The starting design is an 87-residue helical minibinder set against a DUF3870 domain-containing protein from Actinomycetes, or possibly one domain of it. Every structure and binding outcome here is a model's prediction, and none comes from an assay.

Target sequence: MYGDDRIQQVLRNPRVVLVSGYARLPDSVASHSQYQRLGVVLAVDTADGRVVAADTTLLTELARDFFRALVEGESVTEDVAELVRRVQTRYAGQSGAALTTALRRCLETYVQLREGDQLPADPGVGQEARP

Starting design: NIIKELMKAIKELAKEARKDLKEAAKEGNGGAHAKVFAKAVNDAEEAAEDAAKMEPEIGEHVLRFTYKHLRLRYIVYKNYLKRKRAQ

Backbone model:
């Protein structure tokens, strides 16, 4: 699936949010010139908490497609540990660890967004704690 | 130099985004969506700085990804604000 269809889907649906996470690959030797950073972006439909699109900085189309197949359609609010374990198990190695970390950061960002949306906007300055 | 051009584009986009975030805060629109987007802007600039330290081909790949998704997240954020302001 080419990115234009994904972009149009994201832009048309006001319930969809984008969350991202980056992680650094471990440096197996002391060479910073081989240092890599993996990025993950998820588009999540907030109506059901399911991933509608995903993208990564993985270097090959096959790897990107494989990651998308693992996460698209899956819930980021129900059985989150299973989603992370699936990626961790199915995409092993150095790239797998960083990919899993970046994914967790996306999920944490999503939770922060949803918790903020569910809180009263400002029920009263200093009612629990002051700003 | 494509690396320099991508870095410049990301920095310019981040600057524009921060201006919009500041205006949204003045209007009382500094809630969760603004906070998440602000973090995304900061993360994009950090990723771009890291990309400058990578092998050029890998760095360019990371920069193109970062720019693409910062633009998309910014469009989504602006659409959210437009909808909120219309309420």
């Amino acid at each position: 699936m080419y990115g234009d269809d994904r972009i149009q889907q994201v832009l048309r649906n006001p319930r969809v949010v984008l969350v991202s996470g980056y992680a650094r690959l471990p440096d197996s030797v002391a060479s910073h010139s081989q240092y890599q950073r993996l990025g993950v972006v998820l588009a999540v439909d907030t109506a059901d908490g399911r991933v509608v699109a995903a993208d990564t900085t993985l270097l090959t189309e096959l790897a990107r497609d494989f990651f998308r197949a693992l996460v698209e359609g899956e819930s980021v609010t129900e059985d989150v540990a299973e989603l992370v374990r699936r990626v961790q198990t199915r995409y092993a190695g150095q790239s797998g660890a960083a990919l899993t970390t970046a994914l967790r950061r996306c999920l944490e960002t999503y939770v922060q967004l949803r918790e903020g949306d569910q809180l009263p906007a400002d029920p009263g300055v200093g009612q629990e704690a002051r700003p | 130099n494509i690396i320099k051009e991508l870095m410049k584009a990301i920095k310019e986009l981040a600057k524009e985004a921060r201006k919009d975030l500041k205006e949204a805060a003045k209007e009382g629109n500094g809630g969760a969506h603004a906070k998440v987007f602000a973090k995304a802007v900061n993360d994009a600039e950090e990723a771009a700085e890291d990309a400058a330290k990578m092998e050029p081909e890998i760095g360019e790949h990371v920069l193109r990804f970062t720019y693409k998704h910062l633009r998309l997240r910014y469009i989504v954020y602006k659409n959210y604000l437009k909808r909120k302001r219309a309420q």

The binder meets the target mainly through its second and third helices. On helix 2, Ala32, His33 and Val36 gather around target Leu113, Asp43 and Ala47 lie against target Tyr22, and Asp50 forms salt bridges with target Arg24 and Arg37. Helix 3 runs from the target loop around Thr57, across strands bearing Asp55, Val41 and Leu18, to target Leu11 and Pro14.

Each design mutates the baseline, the best design so far, and is compared with it.

## Design 1

What do M54W, in the loop after helix 2, and I75L, on helix 3, do to predicted binding?

Result: The ranking is essentially unchanged. Binder Met54 rests against target Tyr35, Gln36 and Arg37, while the larger Trp54 lies against His32 and Gln36. Leu75 meets target Leu11 just as its isomer Ile75 does. Neither mutation is kept.

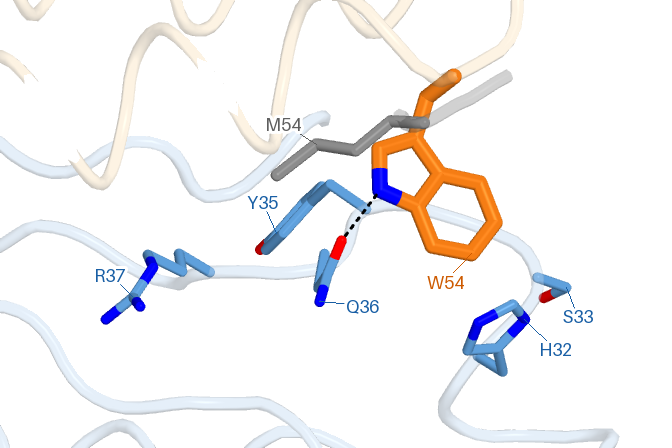
M54W near target His32, Tyr35, Gln36 and Arg37, with the old side chain gray, the new one orange and target residues blue. The close-ups each come from a single predicted structure, whose polar contacts are dashed; the discussion ignores those that don't recur across predictions.

## Design 2

How does the binder fare with H33F on helix 2 and H61D on helix 3?

Result: It ranks far worse and is discarded. The model cannot place it confidently, so only the old contacts offer clues. Binder His33 hydrogen-bonds to target Asp117, which phenylalanine cannot do. His61 bonds to the backbone of target Thr57 and Leu58 and leans on Leu59, a poor setting for a short, charged aspartate. Either mutation could be responsible.

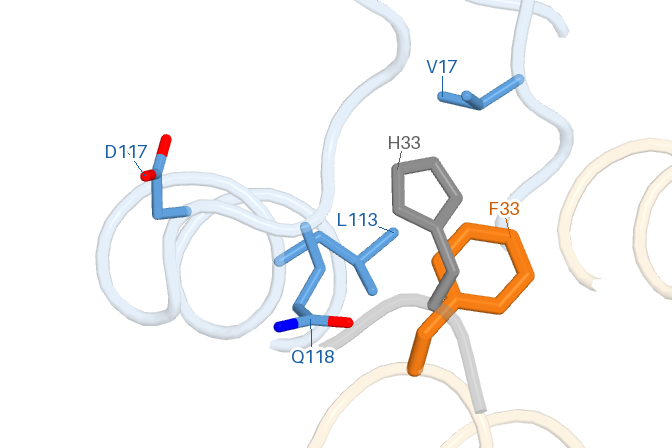
H33F beside target Leu113 and Asp117.

## Design 3

What follows from E55Q in the loop and R83K late in helix 3?

Result: Both are predicted to be tolerated, without gain, and the baseline stands. Binder Glu55 makes a backbone-to-backbone hydrogen bond with target Ser33, whereas Gln55 has no lasting contact. Lys83 only grazes target Pro14, against which Arg83 rests. These peripheral contacts seem to count for little.

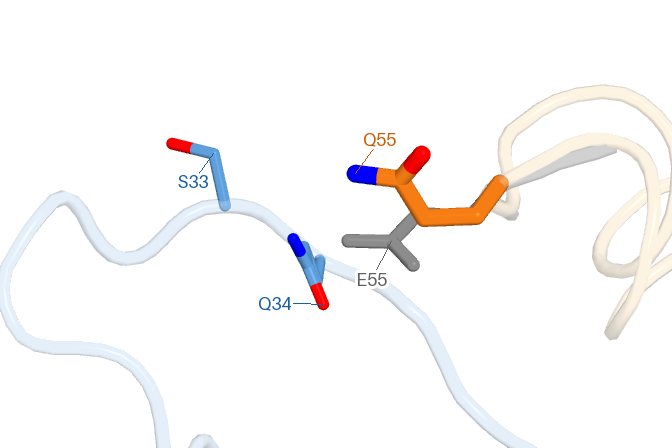
E55Q near target Ser33 and Gln34.

## Design 4

Where does the binder rank with A47G on helix 2 and H61F on helix 3?

Result: It outperforms the baseline in silico. Binder Phe61 gives up histidine's backbone hydrogen bonds but keeps target Thr57 and Leu59 and reaches Arg64. A nonpolar ring plausibly suits the leucine and the arginine's long side chain. Gly47 loses alanine's contact with target Tyr22 and only brushes Arg37.

Elsewhere, binder Thr66 loses its hydrogen bond to target Tyr22, while Arg73 gains contact with target Val19 and Arg83 bonds to the backbone of target Pro14. Credit cannot be divided between the mutations, and both enter the new baseline.

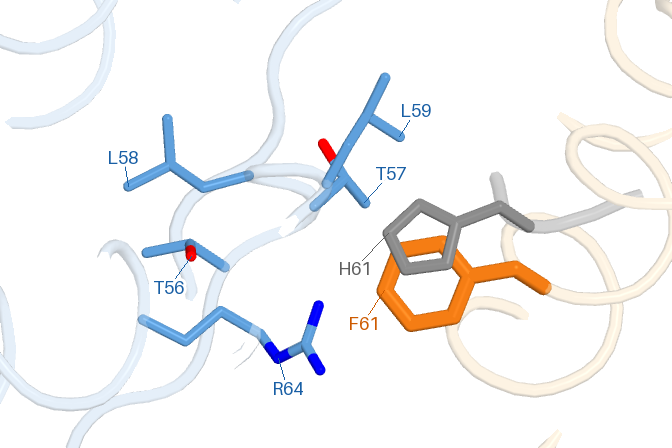
H61F among target Thr57, Leu58, Leu59 and Arg64.

## Design 5

What happens with D43S on helix 2 and F61Y on helix 3?

Result: The pair is predicted to be severely damaging and is dropped. Binder Tyr61 keeps phenylalanine's contacts and adds hydrogen bonds to target Arg64 and the Thr56 backbone. Ser43, shorter than aspartate, all but loses target Tyr22. That loss may be the cause, or the new bonds may not repay the cost of stripping water from tyrosine's hydroxyl.

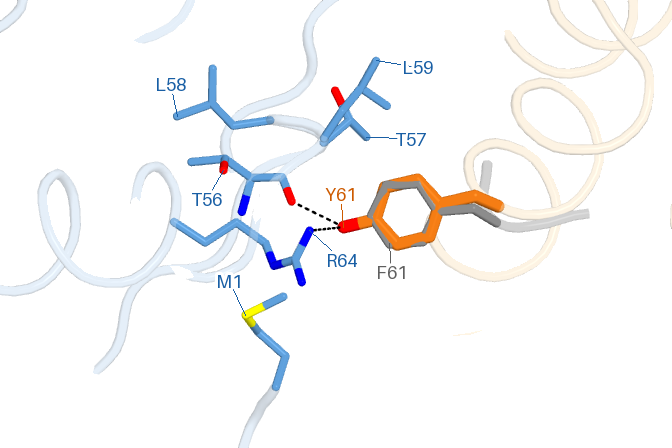
F61Y with target Thr56, Thr57, Leu59 and Arg64.

## Design 6

How do E46D on helix 2 and F61L on helix 3 affect the ranking?

Result: This is a much poorer predicted binder, so the baseline holds. Binder Leu61 retains target Leu59 but misses Thr57 and Arg64, which the phenylalanine ring reaches. Asp46 loses only glutamate's faint touch on target Arg37. The reduced coverage at position 61 is the likelier cause, suggesting that hydrophobicity alone is not enough there.

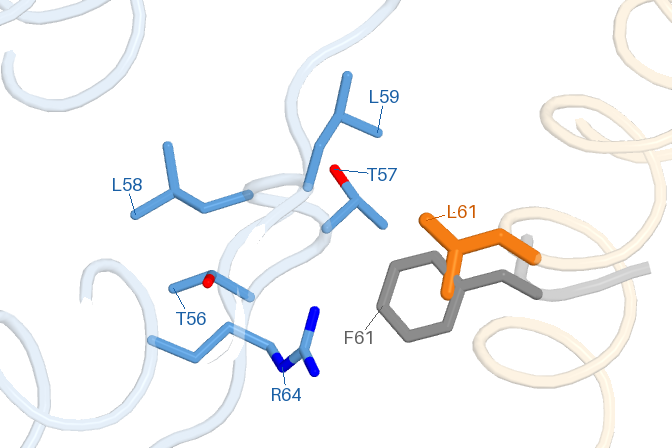
F61L facing target Thr57, Leu59 and Arg64.

## Design 7

What is the effect of V36M on helix 2 with N79L on helix 3?

Result: The design underperforms badly in silico and is set aside. No reliable binding arrangement emerges. In the baseline, binder Val36 nestles against target Thr109 and Leu113, while Asn79 just skims target Leu11. A longer methionine might crowd valine's site, but there are no new contacts to confirm this or to clear Leu79.

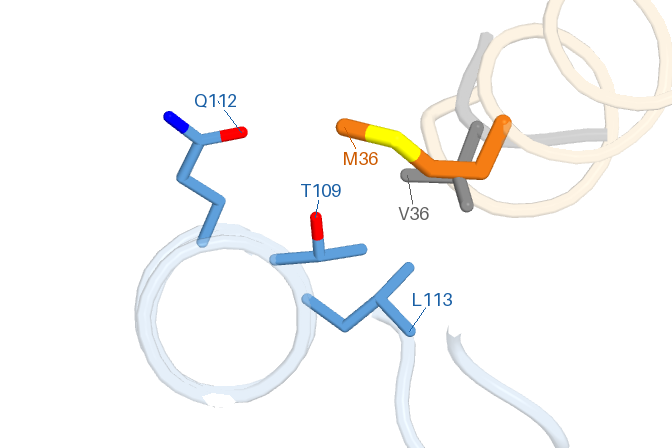
V36M near target Thr109, Gln112 and Leu113.

## Design 8

What comes of D50Y on helix 2 and E55H in the following loop?

Result: The design ranks worse, and neither mutation is kept. Binder Asp50 forms a salt bridge with target Arg37, while neutral Tyr50 lies against Tyr35 instead. His55 loses the contact that Glu55 makes with target Gln34 in this baseline. Since an earlier mutation at position 55 is tolerated, the missing charge pair is the more probable explanation.

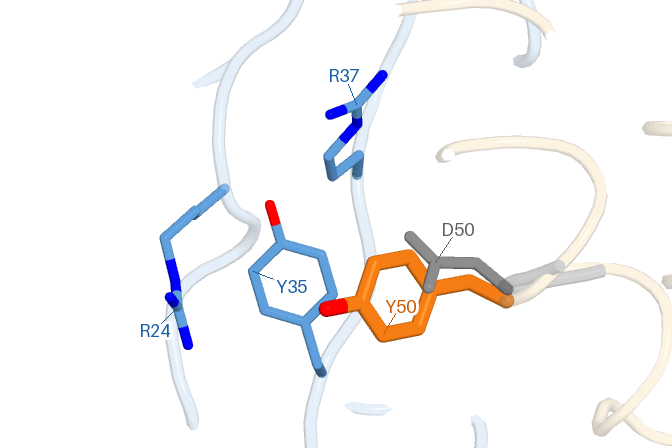
D50Y with target Arg24, Tyr35 and Arg37.

## Design 9

How does the binder respond to R73F on helix 3 and Q87N at its C-terminus?

Result: It is a far better predicted binder. Binder Arg73 lies over target Leu18 and Val19, hydrogen-bonding to Ser20 and the Leu18 backbone. Phe73 covers the same stretch of strand without those bonds. A nonpolar ring probably suits this largely hydrophobic patch better than a charge that must shed water.

Binder Arg83 loses its hydrogen bond to target Pro14. Neither Gln87 nor Asn87 holds on to the target, making position 73 the likely source of the gain. Both mutations join the baseline.

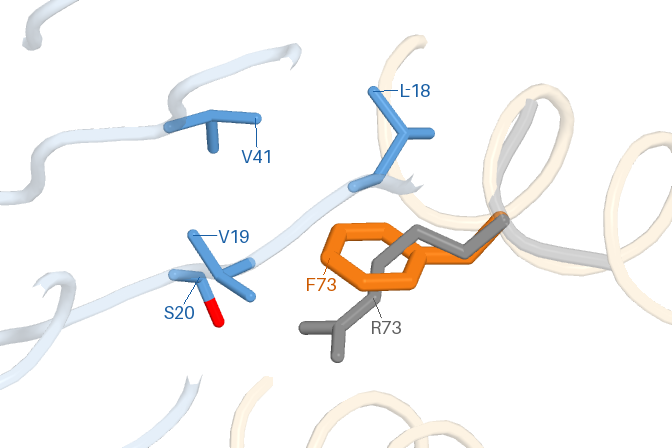
R73F over target Leu18, Val19, Ser20 and Val41.

## Design 10

What do E55D in the loop and F73R on helix 3 produce together?

Result: The ranking falls steeply, and the baseline stays. Binder Arg73 recovers its hydrogen bonds to target Leu18 and Ser20 in place of the ring's nonpolar contact. Asp55 only grazes target His32, where Glu55 now has no stable partner. With Asn87 still present, the drop supports Phe73 as the reason for the preceding gain.

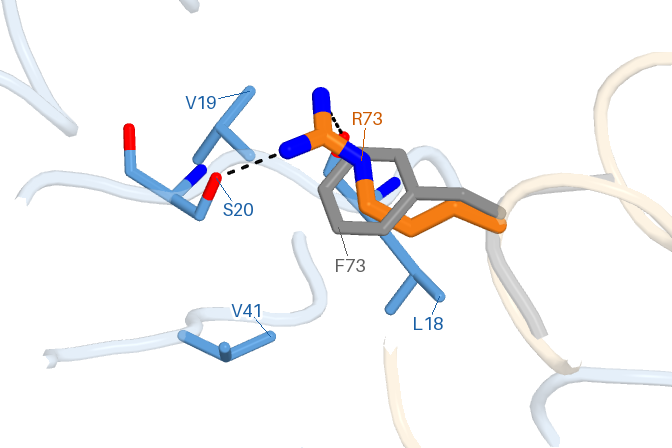
F73R beside target Leu18, Val19 and Ser20.

## Design 11

How does helix 3 perform with F61H and F73R, both starting residues?

Result: The design underperforms in silico and is not adopted. Binder His61 bonds to the backbone of target Thr57 but loses Arg64, and Ile58 slips off target Leu59. Arg73 again bonds to target Leu18 and Ser20. These polar contacts apparently fail to replace the phenylalanines, though the contacts do not explain why the drop is milder than in design 10.

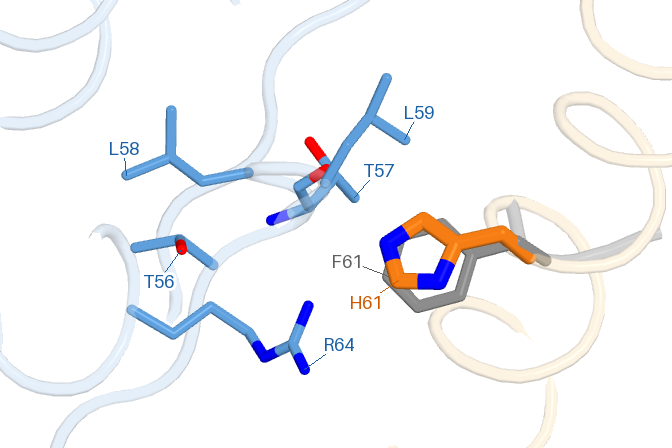
F61H near target Thr57, Leu59 and Arg64.

## Design 12

What changes with F65L and R83N, both on helix 3?

Result: Predicted binding is far poorer, so both are left behind. Binder Phe65 sits against target Val41, Asp55, Thr56 and Thr57. The smaller Leu65 loses Val41 and scarcely reaches the others, and binder Phe61 also loses target Thr57. Asn83 weakens the contact with target Pro14, but so does the tolerated Lys83, which points to an underfilled site at position 65.

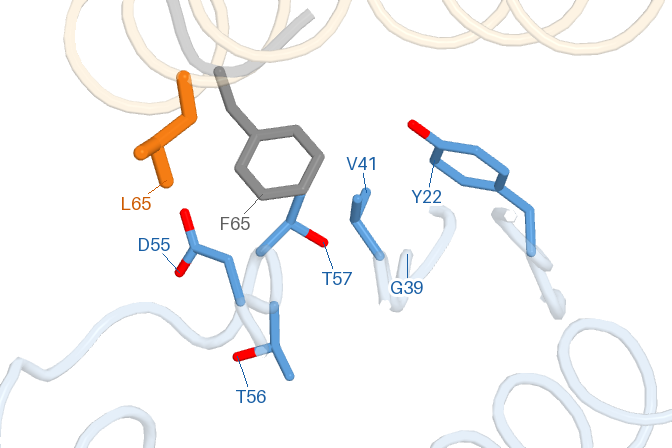
F65L among target Val41, Asp55, Thr56 and Thr57.

## Design 13

Where do R18Q on helix 1 and N42Y on helix 2 leave the binder?

Result: It ranks about level with the baseline, which is retained. Neither binder position has a persistent target contact before or after mutation, so the lost charge and added ring appear to fall outside the interface.

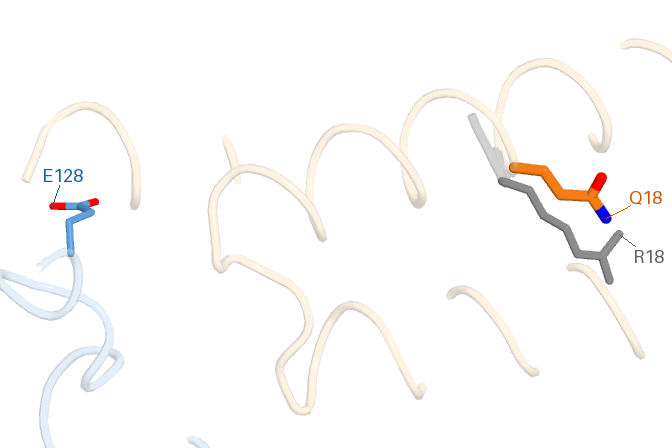
R18Q with target Glu128.

## Design 14

What is predicted for G30R, in the loop before helix 2, and K53L, at that helix's far end?

Result: The mutations are predicted to be neutral and are not carried forward. Binder position 30 stays clear of the target as either residue. Lys53 skims target Ser33, and Leu53 skims Gln34 instead. Binder Ala32 loses target Gly116 at no evident cost.

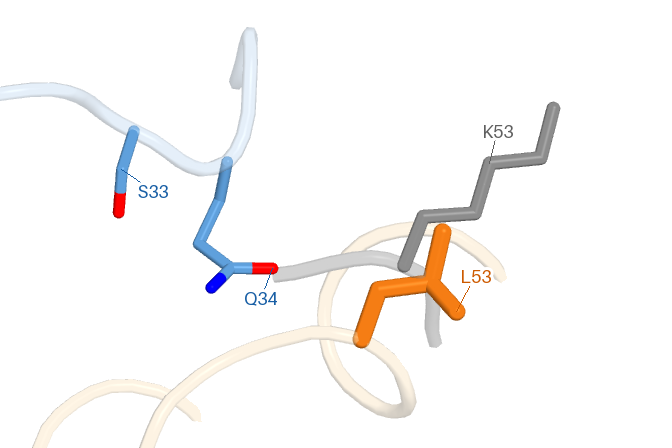
K53L near target Ser33 and Gln34.

## Design 15

How do I58Y and N79F, both on helix 3, compare with the baseline?

Result: There is no appreciable change in rank, and the baseline remains. Binder Tyr58 keeps isoleucine's contact with target Leu59, adds Gln34 and Tyr35, and bonds to the Thr57 backbone. However, binder Phe61 loses target Leu59, perhaps cancelling any benefit. Phe79, like asparagine, hardly reaches target Leu11.

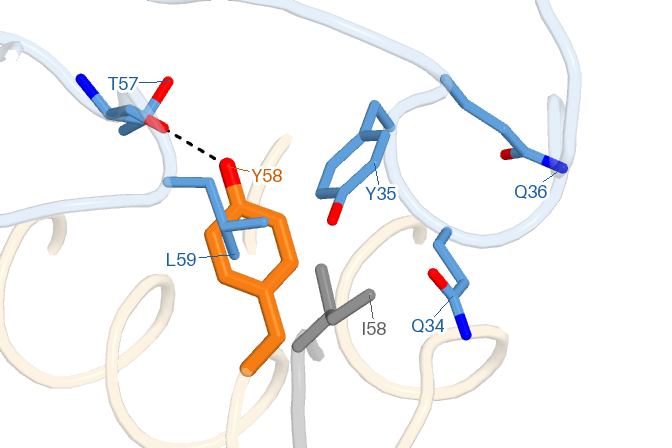
I58Y with target Gln34, Tyr35, Thr57 and Leu59.

## Design 16

What do K35Y and D43I, both on helix 2, bring about?

Result: This poorer predicted binder does not replace the baseline. Binder Ile43 meets target Tyr22 as aspartate does, and Tyr35 brushes target Gln112, where lysine has no regular contact. The binder shifts on the target, and its Lys39 gains a hydrogen bond to target Thr109. The shift may matter, but the individual contacts do not account for the loss.

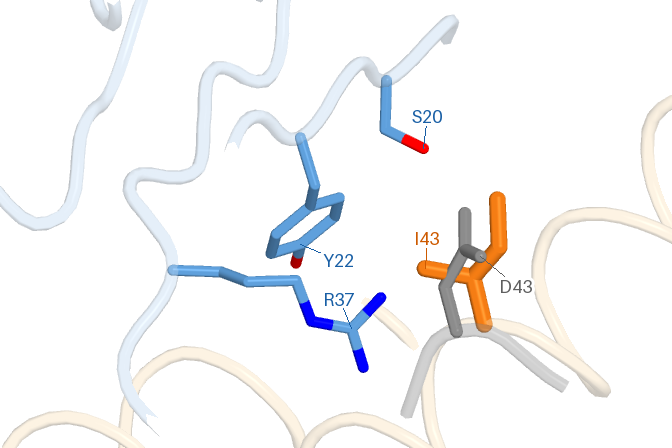
D43I near target Ser20, Tyr22 and Arg37.

## Design 17

What is the outcome of H33R on helix 2 with F73R on helix 3?

Result: The design ranks far worse and is dropped. Binder Arg33 keeps target Leu113 and replaces histidine's hydrogen bond to Asp117 with a salt bridge. Arg73 makes its familiar bonds to target Leu18 and Ser20, while binder Ala32 loses target Leu113 and Val76 loses target Leu18. Every design restoring Arg73 underperforms, so Arg33 cannot be judged on its own.

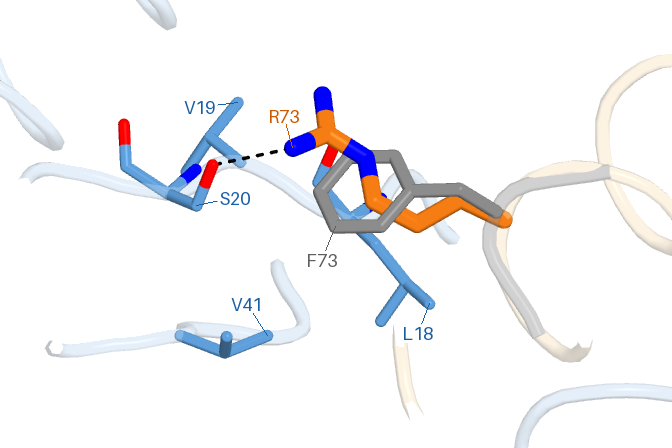
F73R against target Leu18, Val19, Ser20 and Val41.

## What the target favors

The best overall is design 9, carrying A47G, H61F, R73F and Q87N. It ranks far better than the start, and its interface is predicted with confidence.

Final design: NIIKELMKAIKELAKEARKDLKEAAKEGNGGAHAKVFAKAVNDAEEGAEDAAKMEPEIGEFVLRFTYKHLRLFYIVYKNYLKRKRAN

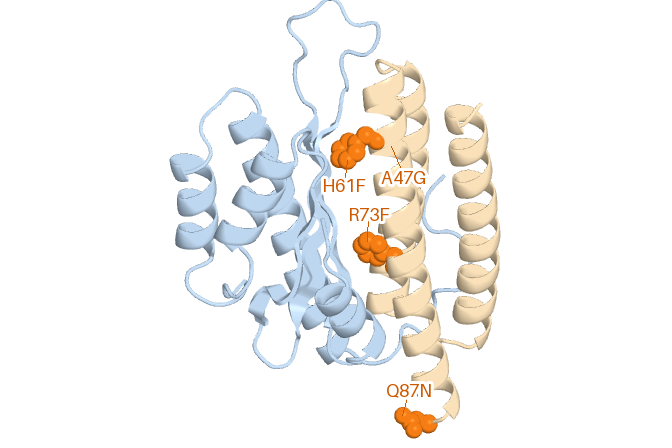
The final complex, with the target pale blue, the binder pale orange and side chains that differ from the start as orange spheres.

The predictions favor phenylalanines along binder helix 3: Phe73 over target Leu18, Val19 and Ser20; Phe65 against target Val41 and Asp55 through Thr57; and Phe61 against target Thr57, Leu59 and Arg64. The case is strongest at position 73, though every mutation is tested alongside another.

Around these rings, the favored design keeps nonpolar binder Leu72 and Ile75 on target Leu11, Val76 on target Leu18, and compact Ala32 and Val36 on target Leu113. Its polar residues have matching partners: binder Asp50 with target Arg24 and Arg37, Lys68 and His69 with target Asp55, and His33 with target Asp117. Binder Asp43 stays against target Tyr22, and both designs replacing it rank worse.

The predictions argue against arginine at binder position 73, leucine at 61 or 65, and losing the acid at 50, and more tentatively against tyrosine at 61 or a longer side chain at 36. Substitutions at peripheral positions such as 18, 30, 42, 53 and 54 appear tolerated but unrewarded. Extra hydrogen bonds alone are a poor guide here, since the better predicted binders give some up in exchange for aromatic packing.